# Designing a minibinder for a Cryptosporidium Rpp14/Pop5 family protein

The starting design is a 63-residue minibinder whose three helices sit against a largely helical patch of its target, an Rpp14/Pop5 family protein from Cryptosporidium.

Target sequence: MRRKSRWFLISIPKDTHATESQFREIFSKTMNDLFGVVSYLYTIKIIYLSVKFGYMIINCNREISNYVRLCTALASVSEEEKIPCRVVHCSGTLCSIQKVLTDILVNERILSDE

Starting design: MSKEELKRLRYKIINAPPNLGFYKQVFKDVKELIEDEDSELLETILKLVKLFIEEIEEEEEEN

Predicted complex (target, then binder):
């Protein structure tokens, strides 16, 4: 039986020095703070990260989607590493996320010509 | 790329049916465009298309 997934499109600040491992560390620390050793049962995957365009795509189990939103919010207000992140779109399919991001990037490119 | 070309590319991708054959053709079309201009945007779009192709292929192998 396949487990249901959730996909998140998250905006991040452009020109940040943040790396995939830094985001992974923030999410891991937050999940460990909330659940202790039980956090091992939950998988959060960073599928795509672009600091240049300012977007990240995350995949997780459907049952922890609210905690991904919490992790994103806490990354914005962390005293140690403040990274103002915002969930732009959440979907059960990667197809929807990919289309939304493509639309955003093309529109930004068109507007920048003006 | 011109505004018209960018709008046409967006339309093709947004309206693409979620099947492997169609997305493989979209991948090829975008890859050919990269050799001209706007390489960073087009490479990003190509990566996003590839990620979805990989997701479809993974699902088909499990079936």
């Amino acid at each position: 039986m396949r487990r249901k997934s959730r996909w998140f499109l998250i905006s991040i600040p452009k020109d940040t020095h943040a790396t995939e491992s830094q985001f992974r560390e923030i999410f891991s620390k937050t999940m460990n703070d909330l659940f202790g050793v039980v956090s091992y049962l939950y998988t959060i995957k960073i599928i795509y990260l672009s600091v240049k365009f300012g977007y990240m795509i995350i995949n997780c189990n459907r049952e922890i989607s609210n905690y991904v939103r919490l992790c994103t919010a806490l990354a914005s207000v962390s005293e140690e590493e403040k990274i103002p992140c915002r969930v732009v779109h959440c979907s059960g399919t990667l197809c929807s996320i990919q289309k939304v991001l493509t639309d955003i990037l093309v529109n930004e490119r068109i507007l920048s010509d003006e | 790329m011109s505004k018209e070309e960018l709008k046409r590319l967006r339309y093709k991708i947004i309206n693409a049916p979620p099947n492997l054959g169609f997305y493989k053709q979209v991948f090829k079309d975008v890859k050919e465009l990269i050799e001209d201009e706007d390489s960073e945007l087009l490479e990003t779009i190509l990566k996003l298309v590839k990620l979805f192709i990989e997701e479809i292929e993974e699902e088909e192998e499990e079936n």

Every structure and outcome here comes from computation, and no affinity has been measured.

On binder helix 1, K3 and R10 form salt bridges with target E114 and D103, respectively, and I13 rests on target T102. From helix 2, Y23 hydrogen-bonds to target Q98, while D38 in the following loop pairs with target R109. Helix 3 runs from E40, beside target K52, through the hydrophobic L41, L48, L51 and F52, to E55, beside target W7 and L94.

Each variant makes replacements in the current lead, the best binder so far, which at first is the starting design.

## The middle of the interface and the ends of helix 3

What does I13L+L48I do to binding?

Prediction: It impairs binding. In the lead, I13 touches target T102, and L48 lies against target Y48 and L101. The variant cannot be placed reliably, so its contacts are unknown. Leucine and isoleucine differ only in branching, which suggests that shape matters at one or both positions. The starting design stays.

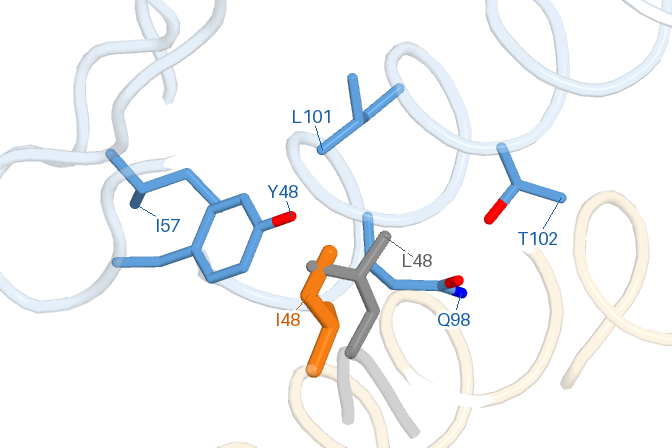
L48I is shown with the old side chain in gray, the new one in orange, and target residues including Y48, L101 and T102 in blue. Dashes in these pictures mark polar contacts in a single prediction; the discussion ignores those that don't recur across predictions.

With V49E+E55Y, is binding to the target tightened or loosened?

Prediction: Greatly loosened, by the look of it. V49 originally grazes target Q98, and E55 rests on target W7 and L94. No dependable pose emerges for the variant, which is dropped. A charge at a hydrophobic position or a bulky ring in place of glutamate could be responsible.

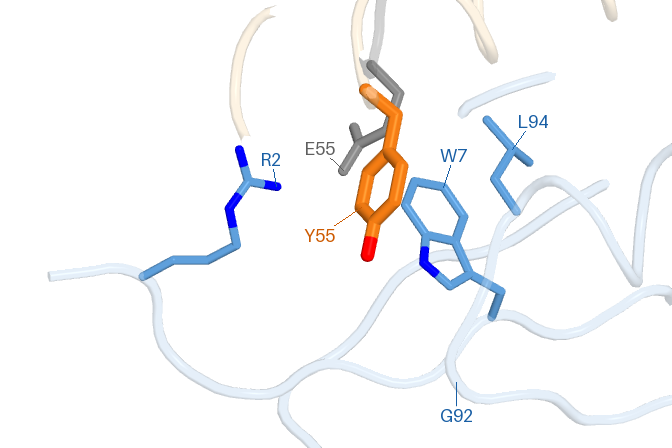
E55Y is shown with target R2, W7, G92 and L94.

Does D38W+E40I affect how the binder binds the target?

Prediction: It seems to: binding weakens sharply. The pair removes the acidic groups that bridge to target R109 and K52, and the variant's position is uncertain. Lost charge pairing or a tryptophan poorly suited to the loop may contribute. The lead is unchanged.

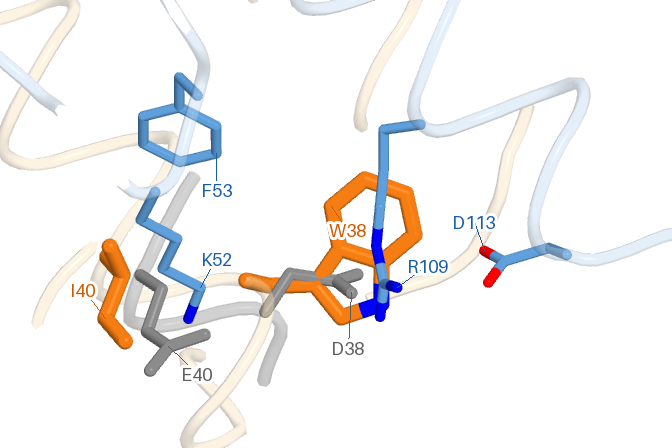
D38W and E40I appear with target K52, F53, R109 and D113.

If we swap in E40V+L48H, does the binder hold onto the target any differently?

Prediction: Yes, it loses much of its hold, and the pair is discarded. Valine cannot reproduce the salt bridge from E40 to target K52, and histidine puts a polar ring where L48 meets target Y48 and L101. Either could be costly, but there is no trustworthy model of the new contacts.

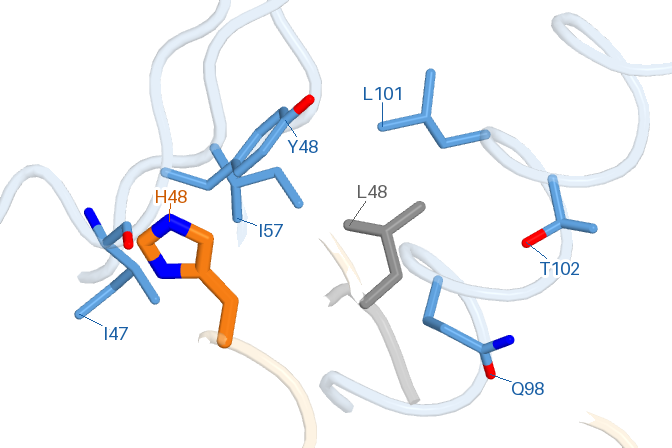
L48H, with the variant overlaid on the earlier design's pose, is shown among target I47, Y48, I57 and L101.

For M1P+E40D, what is the direction of any change in binding?

Prediction: Upward: binding improves. D40 keeps the packing and salt bridge with target K52 and adds contact with target F53. M1 only brushes target R109, and P1 has no stable partner. Elsewhere, L6 leaves target I110, and R10 loses its packing on target D103 and its hydrogen bond to target N107. The shorter acid may fit more snugly, though neither replacement is tested alone. This variant becomes the current lead.

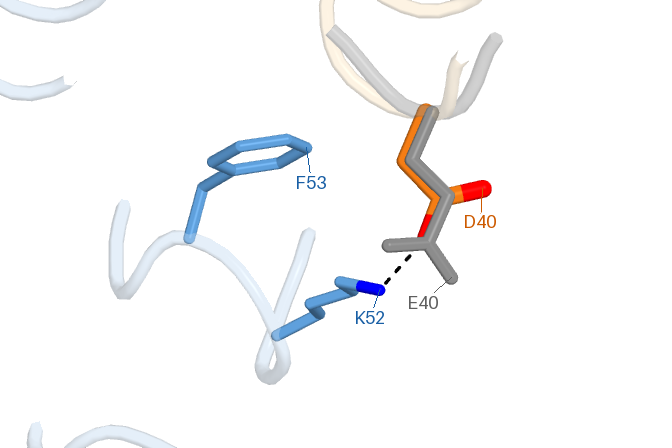
E40D is shown beside target K52 and F53.

## Helices 1 and 2 and their neighbours

What does R10H+I13S do to binding?

Prediction: It severely impairs binding. In the lead, R10 pairs with target D103 and lies along target V106, while I13 covers target T102. The variant has no reliable placement. Histidine is shorter than arginine and mostly neutral, and serine offers little nonpolar surface, so both sites may suffer. Neither is kept.

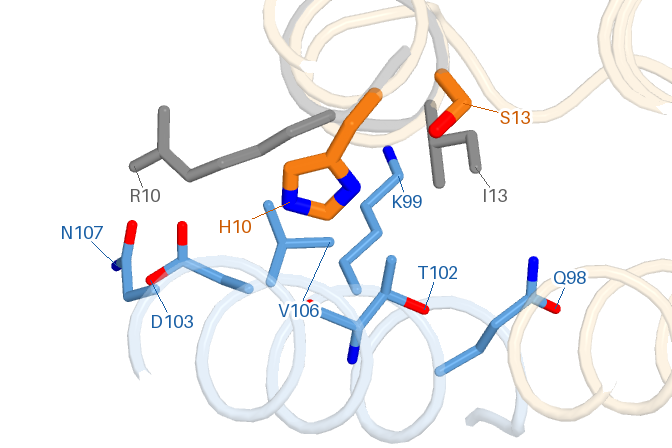
R10H and I13S appear with target T102, D103, V106 and N107.

With Y23L+L48E, is binding tightened or loosened?

Prediction: Much loosened, it appears. Leucine lacks the hydroxyl with which Y23 can bond to target Q98, and glutamate brings a charge to the hydrophobic contact with target Y48 and L101. Burying that charge would plausibly be costly, but the pose is too uncertain to tell. The lead stands.

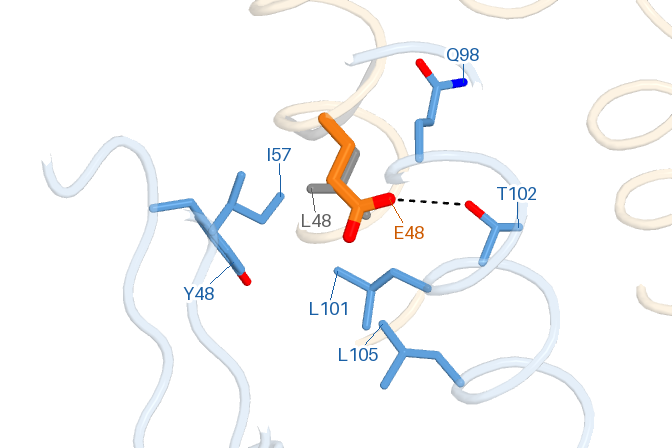
L48E is shown among target Y48, I57, L101 and L105.

Does R10K+Y23S affect how the binder binds?

Prediction: It doesn't appear to. K10 keeps arginine's contacts and adds packing on target D103 and a hydrogen bond to target N107. Binder E62 also gains a salt bridge to target R2. However, S23 loses tyrosine's bond to target Q98 and finds no lasting substitute. Gains and losses may cancel, and the lead is retained.

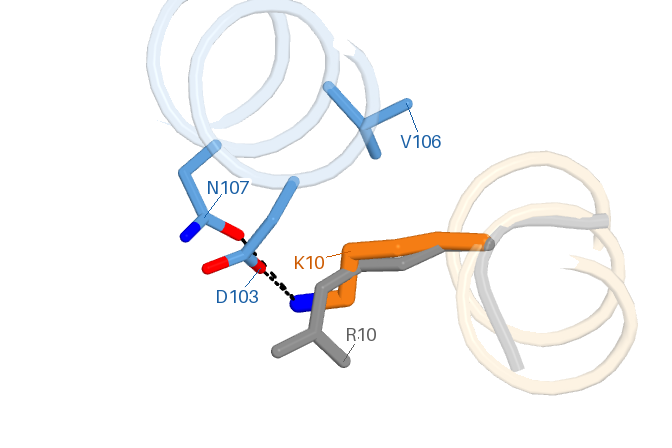
R10K is shown with target D103, V106 and N107.

If we swap in I13L alone, does the binder hold on any differently?

Prediction: Yes, it holds far less well. L13 still touches target T102, but binder I45 loses contact with that residue, while Y23 gains contact with target C95. These shifts hardly explain so large a drop. Isoleucine's branch close to the backbone may give a fit that leucine cannot match. I13 stays.

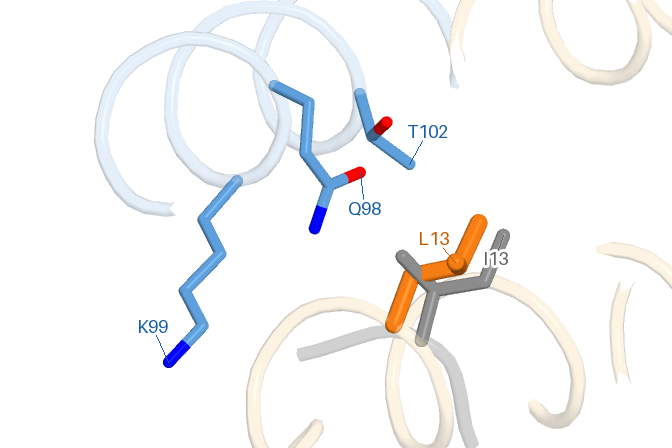
I13L appears beside target Q98, K99 and T102.

For R10I+N63Y, which way does binding move, if at all?

Prediction: Steeply downward, so the pair is set aside. Isoleucine cannot replace the salt bridge from R10 to target D103, whereas the terminal N63 has no consistent target contact to lose. Position 10 is thus the likelier cause, though the replacements come together and yield no convincing pose.

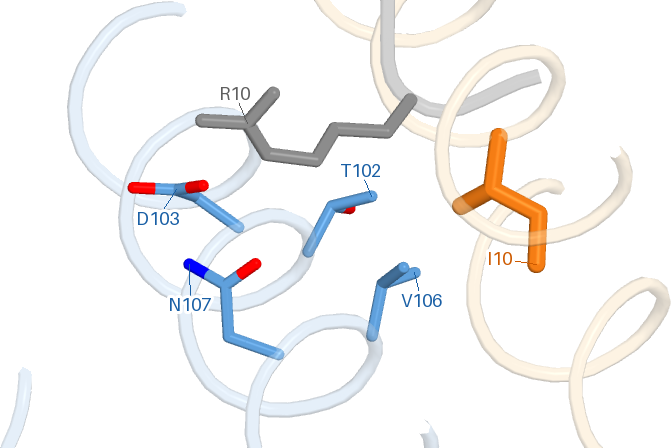
R10I, with the variant overlaid on the earlier design's pose, is shown with target T102, D103, V106 and N107.

What does R10K alone do to binding?

Prediction: It enhances binding. Lysine preserves the salt bridge to target D103 and the contact with target V106, adding packing on target D103 and a hydrogen bond to target N107. Binder I45 loses touch with target T102, but the more compact positive group seems to suit this site. R10K joins the current lead. Since R10K+Y23S brings no predicted gain on the same background, losing Y23 probably offsets the benefit there.

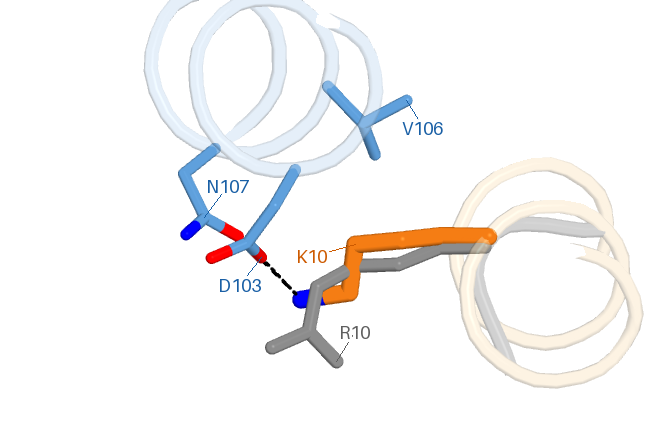
R10K appears beside target D103, V106 and N107.

## Helix 3 and the rim of the interface

With L41F, is binding tightened or loosened?

Prediction: Loosened, by the look of it. F41 keeps leucine's contacts with target L105 and R109 and also reaches target F53 and V106. Binder L6 and I45 gain contact with target I110 and L105, respectively, while D40 loses target F53. The ring may crowd its neighbours, a reminder that extra contact need not mean a better fit. L41 remains.

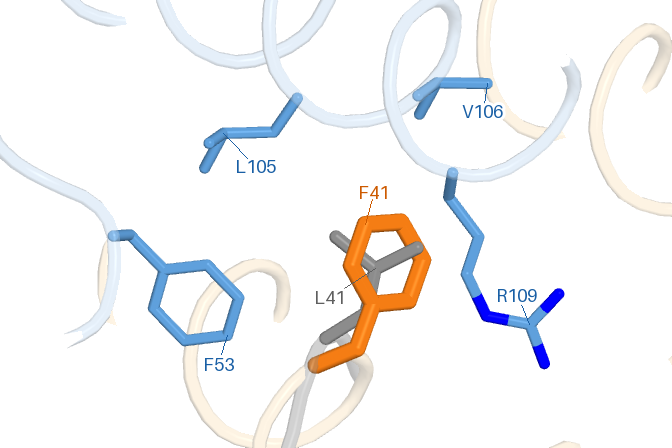
L41F is shown among target F53, L105, V106 and R109.

Does K3N+P18D affect binding to the target?

Prediction: Apparently not. N3 still lies against target I110 but gives up lysine's salt bridge to target E114. D18 settles against target C95, which proline only skims. The effects may balance, or both may be small. The pair is not carried forward.

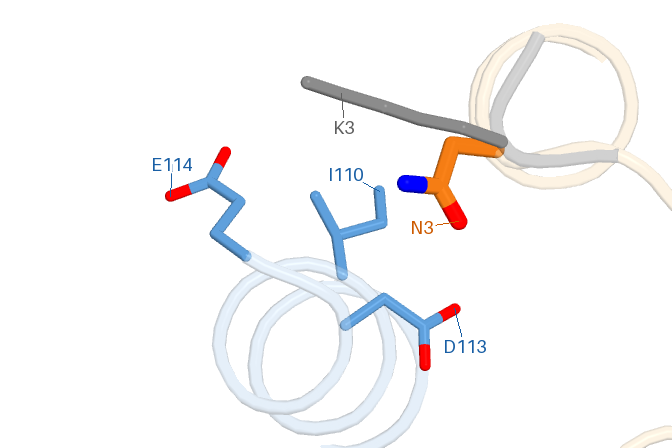
K3N is shown with target I110, D113 and E114.

If we swap in D40A, does the binder hold on any differently?

Prediction: Not really; about the same as before. Alanine loses the salt bridge to target K52 yet still touches target K52 and F53, and binder I45 regains target T102. That salt bridge therefore seems dispensable in this setting. The lead keeps D40.

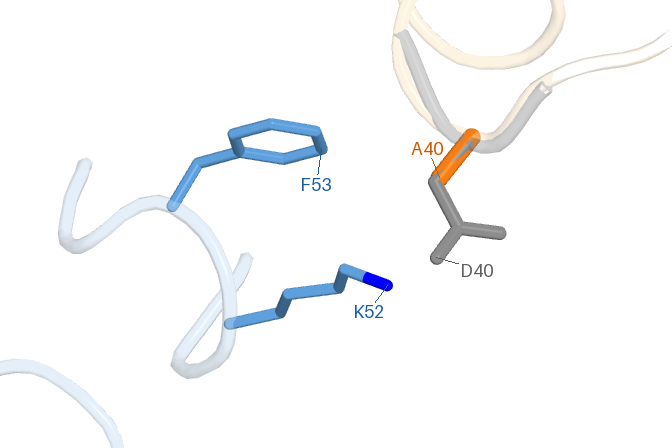
D40A appears beside target K52 and F53.

For D40K+L51E, what is the direction of any change in binding?

Prediction: Downward: binding deteriorates greatly. K40 still touches target K52 and F53, but like charges replace the salt bridge. L51 nestles against target I47 and Y48, whereas E51 only grazes target I47 and L94. Binder E55 also loses target L94, although T44 gains target Y48. Repulsion and lost hydrophobic packing are both plausible causes, and neither replacement is adopted.

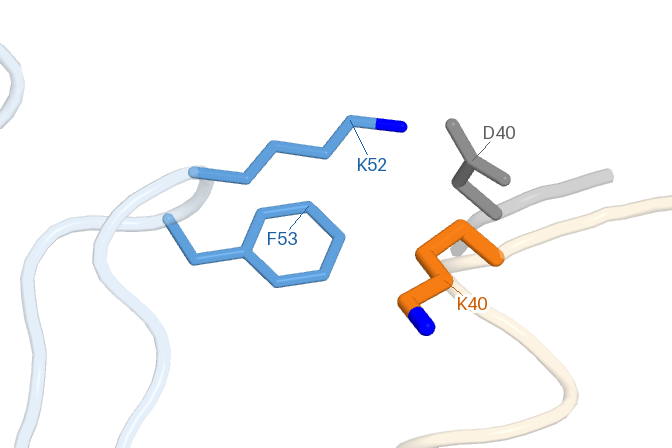
D40K is shown next to target K52 and F53.

## Around the target helix from C95 to D103

What does P18D+F52G do to binding?

Prediction: It enhances binding. D18 turns proline's glancing touch on target C95 into packing and forms a salt bridge with target K99. G52 gives up phenylalanine's packing on target L94 and C95, only brushing the latter, but E55 now hydrogen-bonds to the backbone of both. Y23 also gains target C95. Against this, I14 loses its backbone bond to target K99, L51 leaves target Y48, and E55 leaves target W7.

Removing the ring may let the binder settle into these polar contacts. P18D brings no predicted gain alongside K3N, but F52G is never tested alone, so the credit belongs to the pair. This variant becomes the current lead.

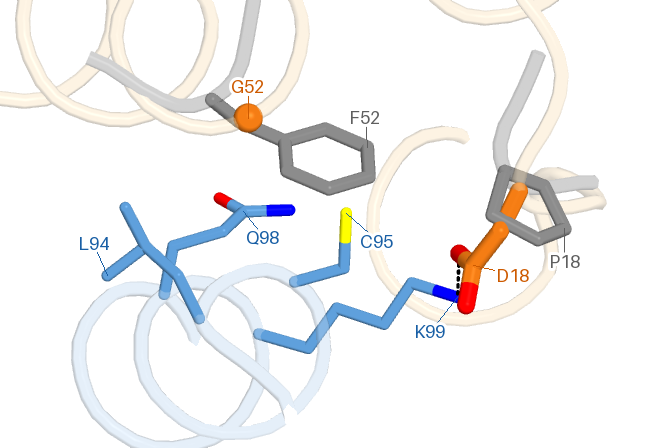
P18D and F52G are shown with target L94, C95, Q98 and K99.

With I13V, is binding tightened or loosened?

Prediction: Seemingly neither. Valine maintains isoleucine's contact with target T102. Both branch at the first side-chain carbon, unlike leucine, which supports the idea that shape matters at this position. The lead keeps I13.

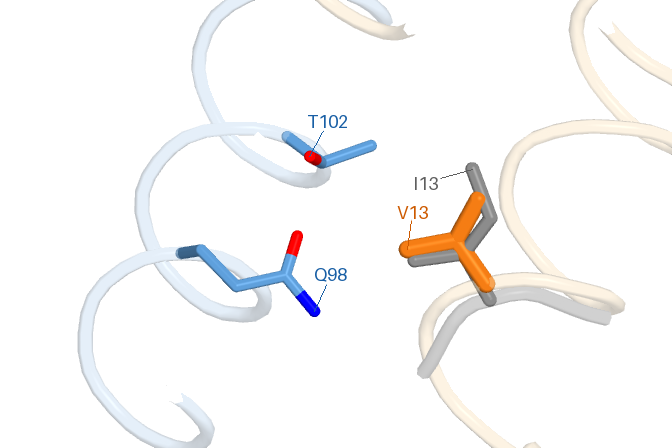
I13V appears beside target Q98 and T102.

Does I14V+D40N affect how the binder binds?

Prediction: It seems to: binding weakens. V14 rests on target D103 as I14 does, and N40 still touches target K52 and F53 but lacks the salt bridge. D40A loses that bridge without predicted harm in an earlier lead, so the contacts do not readily explain this result. The lead is unchanged.

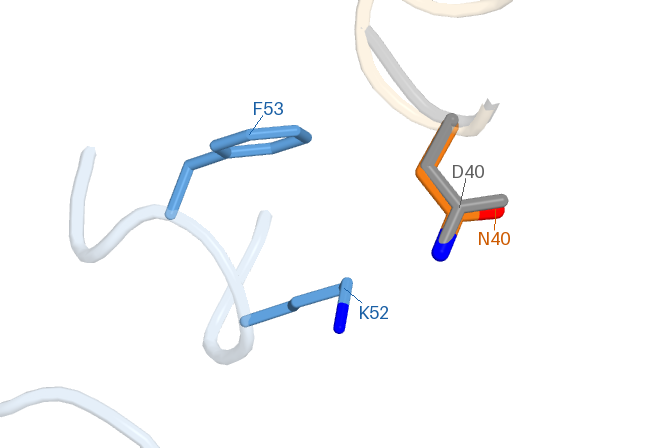
D40N is shown beside target K52 and F53.

## The whole interface

The best design overall carries M1P+R10K+P18D+E40D+F52G. Its interface is modelled with confidence, and it is predicted to bind far better than the starting design.

Final design: PSKEELKRLKYKIINAPDNLGFYKQVFKDVKELIEDEDSDLLETILKLVKLGIEEIEEEEEEN

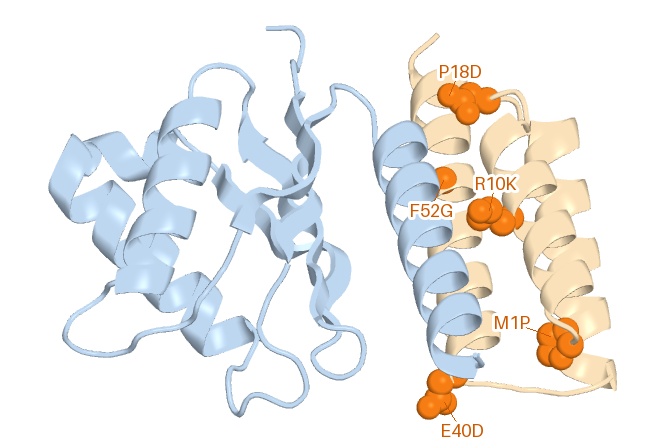
The final complex is shown with the target in pale blue, the binder in pale orange, and side chains that differ from the start as orange spheres.

Along helices 1 and 2, the predictions favor a positive charge at binder position 10, preferably lysine, facing target D103, V106 and N107. They favor isoleucine or valine at 13 against target T102, and tyrosine at 23 for its hydrogen bond to target Q98.

On helix 3, the favored design keeps leucines at 41, 48 and 51, against target L105, L101 and L94, respectively. Aspartate and alanine serve about equally at 40, beside target K52 and F53. Aspartate at 18 and glycine at 52 are favored together, with D18 pairing with target K99 and E55 bonding to the backbone of target L94 and C95.

The predictions argue directly against leucine at 13 and phenylalanine at 41. Less certainly, because the evidence comes from paired replacements, they disfavor losing the charge at 10, putting polar or charged groups at 48, 49 or 51, and placing large aromatics at 38 or 55. Overall, they favor moderately sized hydrophobic side chains in the middle of the interface, bordered by well-placed charges and hydrogen bonds.